# Fitting a minibinder to the helices of a bacterial glutathione transferase

This site on a bacterial glutathione transferase is largely a helical surface of aliphatic, aromatic and methionine side chains, with a few polar and basic groups. A binder has to shield the greasy parts from water while leaving the polar groups solvated or paired. Ours is a 64-residue minibinder that approaches with two helices and the loop between them.

Target sequence: MITVHYLENSRAHRILWLLEELGVDYEVKTYARGPDMRAPKSLKAVHPLGKSPVIEDGGKVYAESGAIIEYLLDTYADGAFRPKHGTDGYRRYVYWLHYAEGSAMPLLVMKLLFSRIPRQVPFFLRPVANMISKGVASQFVDPQLADHTAYWESELAKDGLFAGSELTGADFAMSFPVEAAMSRVDGINDRPAIRRYLETIRARPAYQRALKKGGAYVYANS

Starting binder: SQIAKEAALELIKVTLKYAKEFREEMGYIDAAEELEQIAEWIKEKAREANSDGDKEYARRIDAL

Folding the sequences together gives this model.
């Protein structure tokens, strides 16, 4: 029995979606975010770093989204969702699987933090703090997000998905960065290949089942 | 102008707090370094805007 420790409105949704695609039995333990939108410390009872997603299977704990995806594919997929080793599709799969957490997520979290930093100052400072924070984001974060999302558009225009025309672990991994970017990157809603990618994954019955079974996931409607 | 000084100091503090969280809790070492560079950029802009030469403000910037 797999247990998914699901933090609301987090990248843990893509793990539920993968489990539904695999047809694997699992249960969900849902964790709410606190008023400051931080993960609760109760997750440290599951893993010392207290991060999400984390899963338990057969009495063992697996953390890191990419490692979890690889574990589930190795254990339950019977060759599905991974291109054959030695192909160009395999090279692309590996790249995007690592790209999601190594390149995309830090920028997206940074953008979110700068949009919320003004709320951590005394209220009478917030108009000025907001102006400065927007200037910082426009200088350091927004140009990088613009470059990265243009890159996603160009790559998705090739085959419709990140590692080819068929769904792979890379598409599960990249689903959260793309969905989070829809509210954080100017102009992204007008990118046709990105929009088609989202339409493709959301049309899948397994994606919809994951929404029903998991905790809140606001990014599903972006 | 005093409101702007306090806002800049608070933004530097919060930015450095998140750099520490990125480094120590999230493992985003490269992004933590970028946040530290951003904090330094805010400090530089705060020093440039200190046109009245407020020495206490300069000391508070340097202490962060």
């Amino acid at each position: 029995m797999i247990t998914v420790h699901y933090l609301e409105n987090s990248r843990a949704h893509r793990i539920l979606w993968l489990l539904e695609e695999l047809g694997v039995d699992y249960e969900v333990k849902t964790y709410a975010r606190g008023p400051d939108m931080r993960a609760p410390k109760s997750l440290k009872a599951v893993h010392p770093l207290g991060k999400s997603p984390v899963i338990e299977d057969g009495g063992k704990v697996y953390a890191e989204s990419g490692a979890i995806i690889e574990y589930l594919l190795d254990t339950y997929a019977d060759g599905a969702f991974r291109p054959k080793h030695g192909t160009d599709g395999y090279r692309r799969y590996v790249y995007w699987l690592h790209y999601a957490e190594g390149s995309a997520m830090p920028l997206l979290v940074m953008k979110l933090l700068f949009s919320r930093i003004p709320r951590q100052v005394p209220f009478f400072l917030r108009p000025v703090a907001n102006m400065i924070s927007k200037g910082v984001a426009s200088q350091f974060v927004d140009p990088q997000l613009a470059d990265h999302t243009a890159y996603w558009e160009s790559e998705l225009a090739k085959d419709g998905l990140f590692a080819g025309s068929e769904l792979t672990g890379a598409d599960f991994a990249m689903s959260f960065p793309v969905e989070a970017a829809m509210s954080r990157v100017d102009g992204i809603n007008d990118r046709p290949a990105i929009r088609r990618y989202l339409e493709t994954i959301r049309a899948r019955p397994a994606y919809q089942r994951a929404l029903k079974k998991g905790g809140a996931y606001v990014y599903a409607n972006s | 102008s005093q409101i702007a000084k306090e806002a800049a100091l608070e933004l530097i503090k919060v930015t450095l707090k998140y750099a520490k969280e990125f480094r120590e809790e999230m493992g985003y070492i490269d992004a933590a370094e970028e946040l530290e560079q951003i904090a330094e950029w805010i400090k530089e802009k705060a020093r440039e805007a200190n046109s009245d030469g407020d020495k206490e403000y300069a000391r508070r910037i340097d202490a962060l």

All structures and outcomes here are computed, and none has experimental confirmation. Each mutant is built on and compared with the reference, the best design so far.

## 1. p.Val14Leu

In the starting design, p.Val14Leu seems highly favorable to predicted binding. Both valine and leucine at this helix 1 position rest against target Ile117 and Gln120. Since the partners are unchanged, the longer side chain probably fills the space between them better. This mutant becomes the reference.

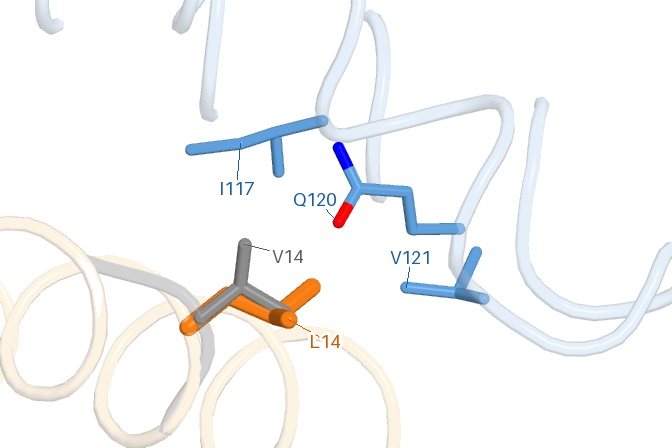
The p.Val14Leu site, with the old side chain gray, the new one orange, and target Ile117, Gln120 and Val121 blue. These views use one predicted model apiece and draw its polar contacts as dashes; the text counts only contacts that most of the models share.

## 2. p.Trp41Ile

Predicted binding strength for p.Trp41Ile is far lower than for the reference. On helix 2, tryptophan spans target Val136 and Phe140, whereas isoleucine reaches only Phe140, and binder Ile38 also loses Val136. A compact side chain apparently cannot replace the broad indole, so Trp41 stays.

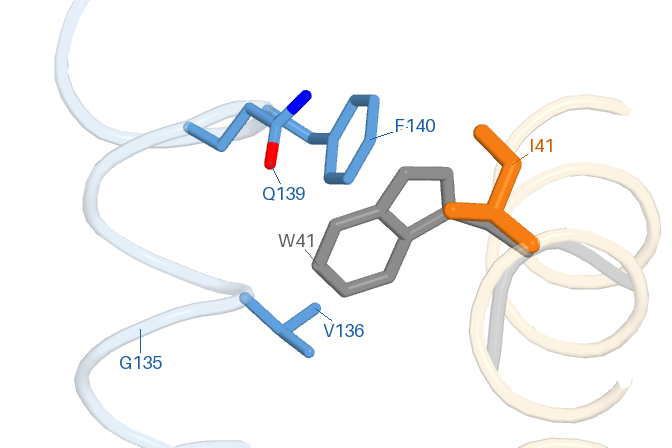
The p.Trp41Ile site beside target Val136, Gln139 and Phe140.

## 3. p.Ile42Leu

There is reason to expect that p.Ile42Leu makes binding stronger. Either isomer meets target Val136 from helix 2. Elsewhere, binder Ala7 gains target Ala129, while binder Trp41 loses Val136. Moving the branch away from the backbone may let the helices settle better, though the contacts do not establish this. Leu42 joins Leu14 in the reference.

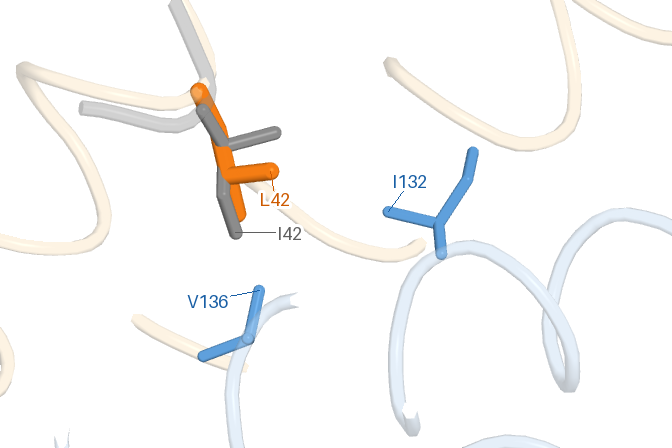
The p.Ile42Leu site with target Ile132 and Val136.

## 4. p.Tyr28Leu

With p.Tyr28Leu, the binder ends up binding far worse in the prediction. The loop tyrosine lies against target Pro106 and Val109, but leucine finds no stable partner. Binder Phe22 also loses target Met110 and Leu113, and binder Glu25 its backbone hydrogen bond to target Lys51. The ring may therefore help seat the end of helix 1. Tyr28 is kept.

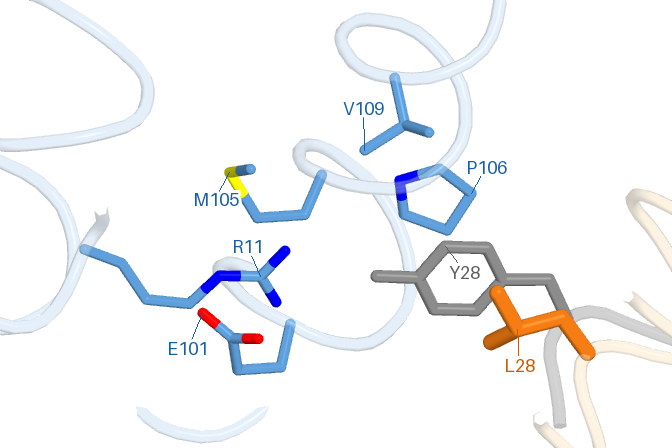
The p.Tyr28Leu site near target Arg11, Pro106 and Val109.

## 5. p.Ala8Val

With p.Ala8Val in place, the modelled binder plausibly binds about the same. Alanine and valine alike only graze target Ile132 from helix 1, so the added carbons probably bury little target surface. The reference keeps Ala8.

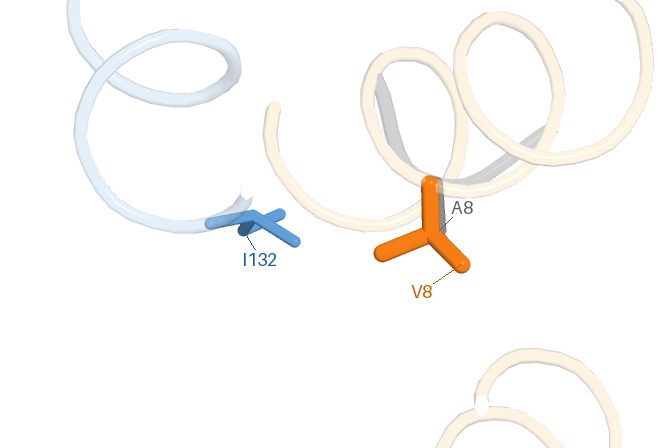
The p.Ala8Val site next to target Ile132.

## 6. p.Ala7Ile

The calculation estimates that p.Ala7Ile greatly diminishes binding. Ala7 tucks its methyl group from helix 1 against target Val128 and Ala129. The mutant cannot be placed reliably, so its contacts are unknown, but a larger side chain may hold the helices apart. Ala7 stays.

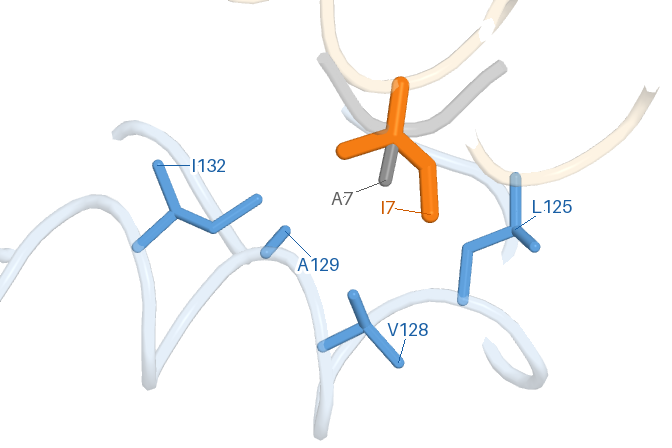
The p.Ala7Ile site with target Leu125, Val128, Ala129 and Ile132.

## 7. p.Ile3Val

In the reference, p.Ile3Val seems inconsequential for predicted binding. Near the start of helix 1, isoleucine brushes target Phe124, Leu125 and Val128, while valine settles against Val128. Trading glancing contacts for a closer one appears to be an even exchange, and Ile3 remains.

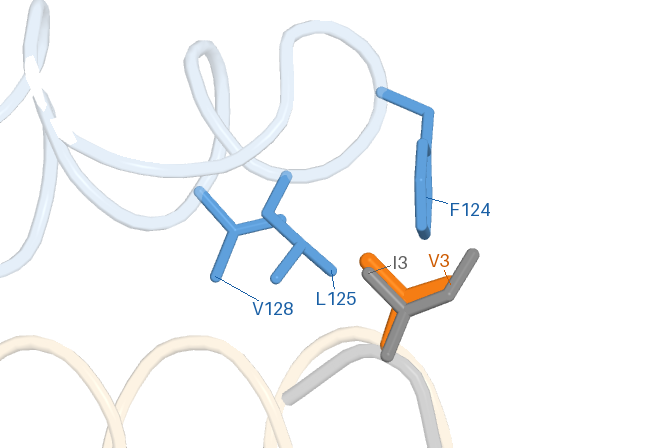
The p.Ile3Val site beside target Phe124, Leu125 and Val128.

## 8. p.Ala7Phe

Computed binding strength for p.Ala7Phe falls far below that of the reference. As with isoleucine, alanine's fit against target Val128 and Ala129 gives way to an uncertain binding geometry. Branched and aromatic replacements both fare badly, which suggests a lack of room. Ala7 is retained.

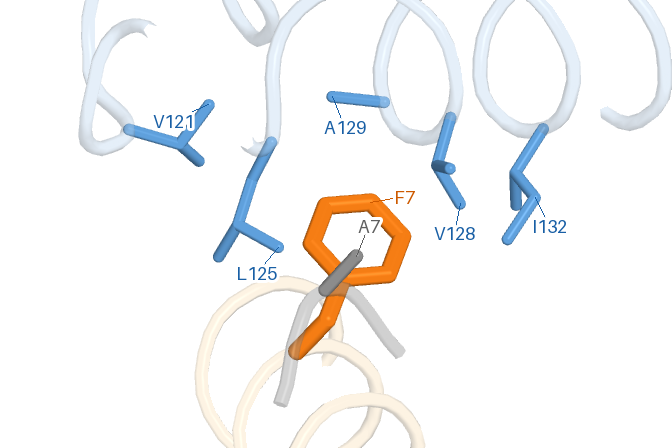
The p.Ala7Phe site among target Leu125, Val128, Ala129 and Ile132.

## 9. p.Glu25Asp

We can expect p.Glu25Asp to make binding neither stronger nor weaker. Late in helix 1, either acid forms a salt bridge with target Arg38 and a backbone hydrogen bond to target Lys51. The shorter side chain seems to suffice, and binder Ala7 loses target Ala129 at no evident cost. The reference keeps Glu25.

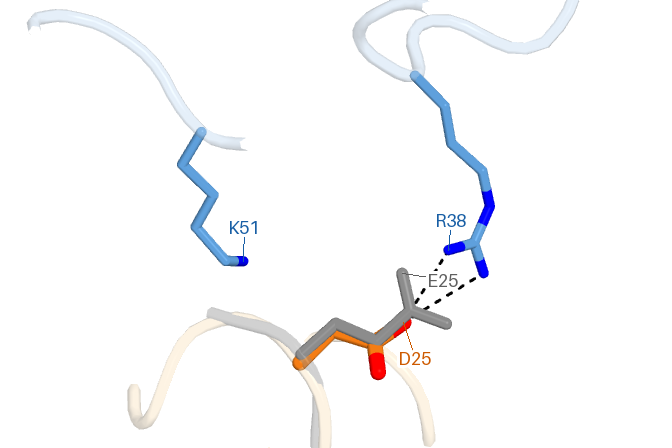
The p.Glu25Asp site with target Arg38 and Lys51.

## 10. p.Leu35Gly

As for p.Leu35Gly, predicted binding ends up far worse. Leucine reaches from helix 2 to target Met110, Leu113 and Phe114, and glycine holds none of them. The mutation probably leaves a hydrophobic cavity and may also loosen the helix. Leu35 stays.

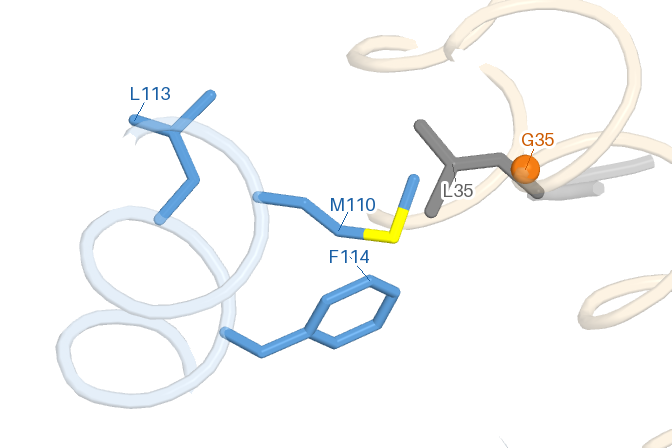
The p.Leu35Gly site facing target Met110, Leu113 and Phe114.

## 11. p.Ile38Thr

With p.Ile38Thr in place, the binder is predicted to bind far worse. Isoleucine on helix 2 nestles among target Phe114, Val136 and Phe140, while the mutant has no dependable placement to inspect. A likely cost is putting a smaller side chain with a hydroxyl into this nonpolar patch. Ile38 is kept.

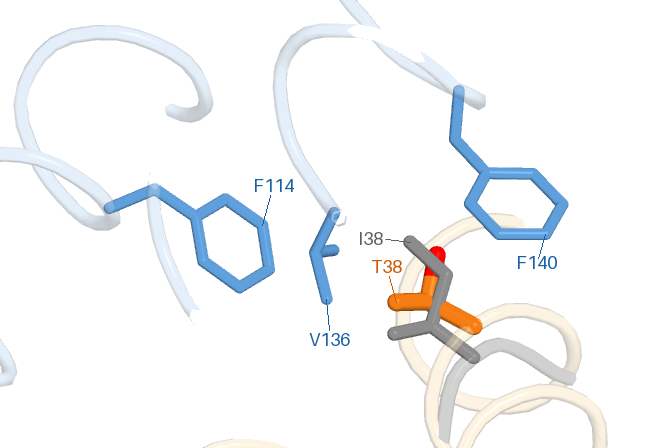
The p.Ile38Thr site among target Phe114, Val136 and Phe140.

## 12. p.Trp41Gly

By the computed estimate, p.Trp41Gly sharply diminishes binding. In the current reference, tryptophan leans on target Phe140. Glycine loses that contact, and binder Tyr18, Tyr28 and Leu35 also shed contacts. Since isoleucine fares badly too, lost aromatic surface is a likelier shared cause than flexibility alone. Trp41 remains.

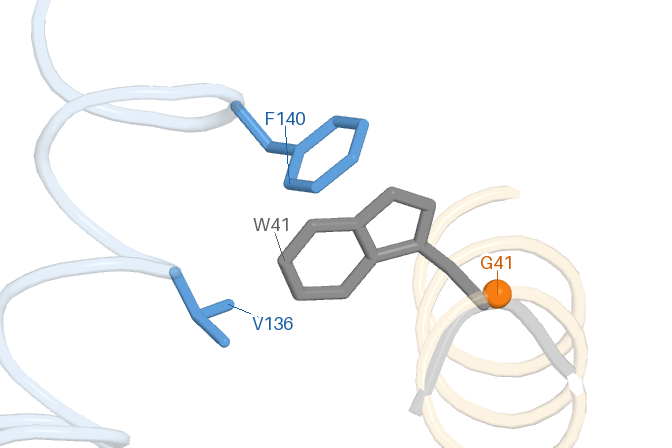
The p.Trp41Gly site opposite target Val136 and Phe140.

## 13. p.Leu35Val

The mutation p.Leu35Val seems highly unfavorable to modelled binding. Valine keeps target Met110 but loses Leu113 and Phe114. Taken with the glycine result, this suggests that the position needs leucine's reach as well as its hydrophobicity. The reference is unchanged.

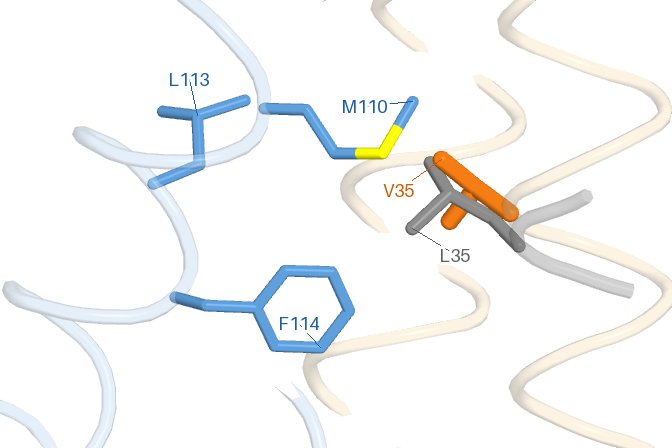
The p.Leu35Val site with target Met110, Leu113 and Phe114.

## 14. p.Phe22Ile

Predicted binding strength for p.Phe22Ile is lower than for the reference. The ring on helix 1 covers target Val109, Met110 and Leu113, whereas isoleucine only skims Val109 and Leu113. Binder Ala31 picks up Met110, apparently without making up the loss. Phe22 stays.

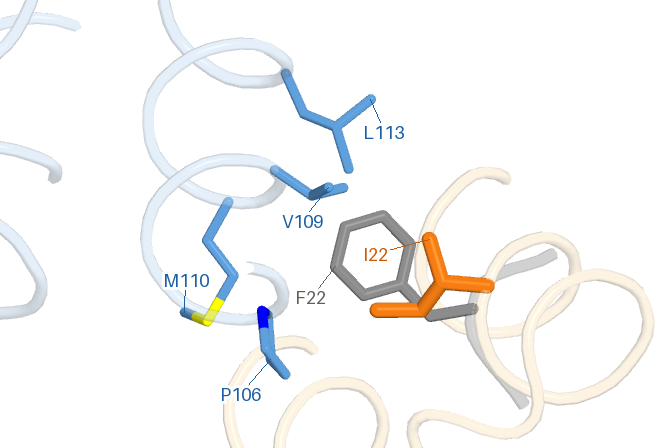
The p.Phe22Ile site beside target Val109, Met110 and Leu113.

## 15. p.Ala31Trp

There is reason to expect that p.Ala31Trp makes binding weaker. Alanine on helix 2 scarcely reaches target Pro106 and Met110, while tryptophan engages both, along with Val109. However, binder Phe22 loses target Val109, Met110 and Leu113. The indole appears to displace a ring that already serves this patch, and Ala31 is retained.

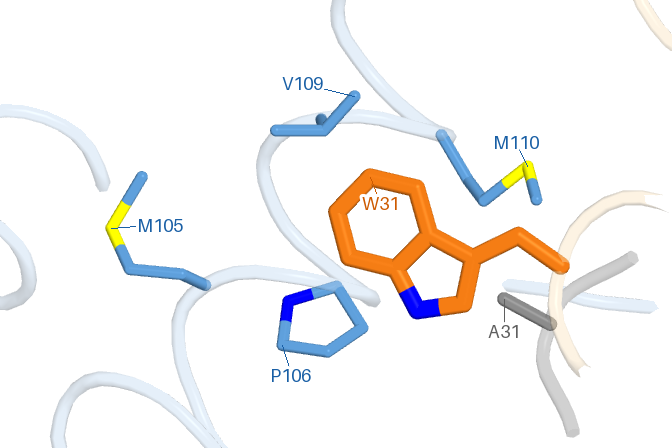
The p.Ala31Trp site near target Pro106, Val109 and Met110.

## 16. p.Leu11Val

With p.Leu11Val, the binder ends up binding better in the prediction. Both residues contact target Ile117, Ala129 and Ile132 from helix 1. Binder Tyr18 gains a hydrogen bond to the backbone of target Leu113, although some packing is lost elsewhere and binder Lys17 approaches the like-charged target Arg38. The smaller residue may let the helix reseat, but these mixed changes leave the cause uncertain. Val11 is carried forward.

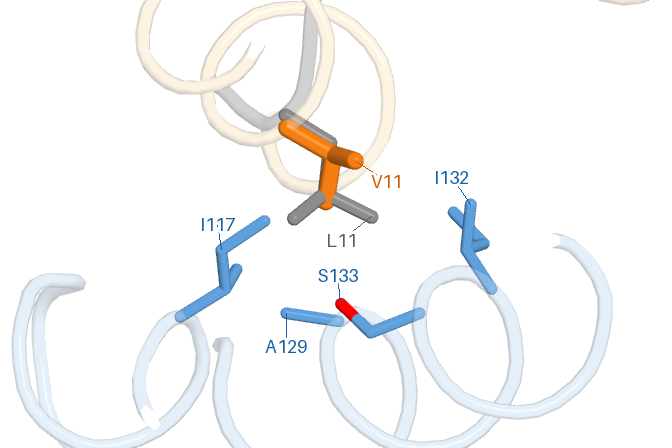
The p.Leu11Val site with target Ile117, Ala129, Ile132 and Ser133.

## The best design and what the target wants

The best design combines p.Leu11Val, p.Val14Leu and p.Ile42Leu. It is predicted to bind far better than the start, with a confidently modelled interface.

Final binder: SQIAKEAALEVIKLTLKYAKEFREEMGYIDAAEELEQIAEWLKEKAREANSDGDKEYARRIDAL

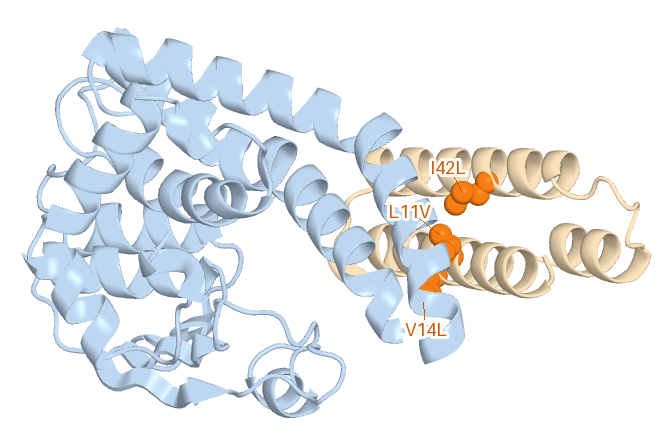
The final complex, with the target pale blue, the binder pale orange, and side chains that differ from the start as orange spheres.

The predictions favor hydrophobic side chains closely matched in size and shape to their sites. On binder helix 1, that means a small Ala7, a compact Val11, a longer Leu14 and an aromatic Phe22, followed by the ring of Tyr28 in the loop. On helix 2, they favor leucine at 35 and 42, nonpolar Ile38 and broad Trp41. Either acid at binder position 25 pairs with target Arg38, and peripheral binder positions 3 and 8 tolerate valine.

The predictions argue against bulk at position 7, a tryptophan at 31 that competes with Phe22, a shorter side chain at 35, polar threonine at 38, and removal of the rings at 22, 28 or 41.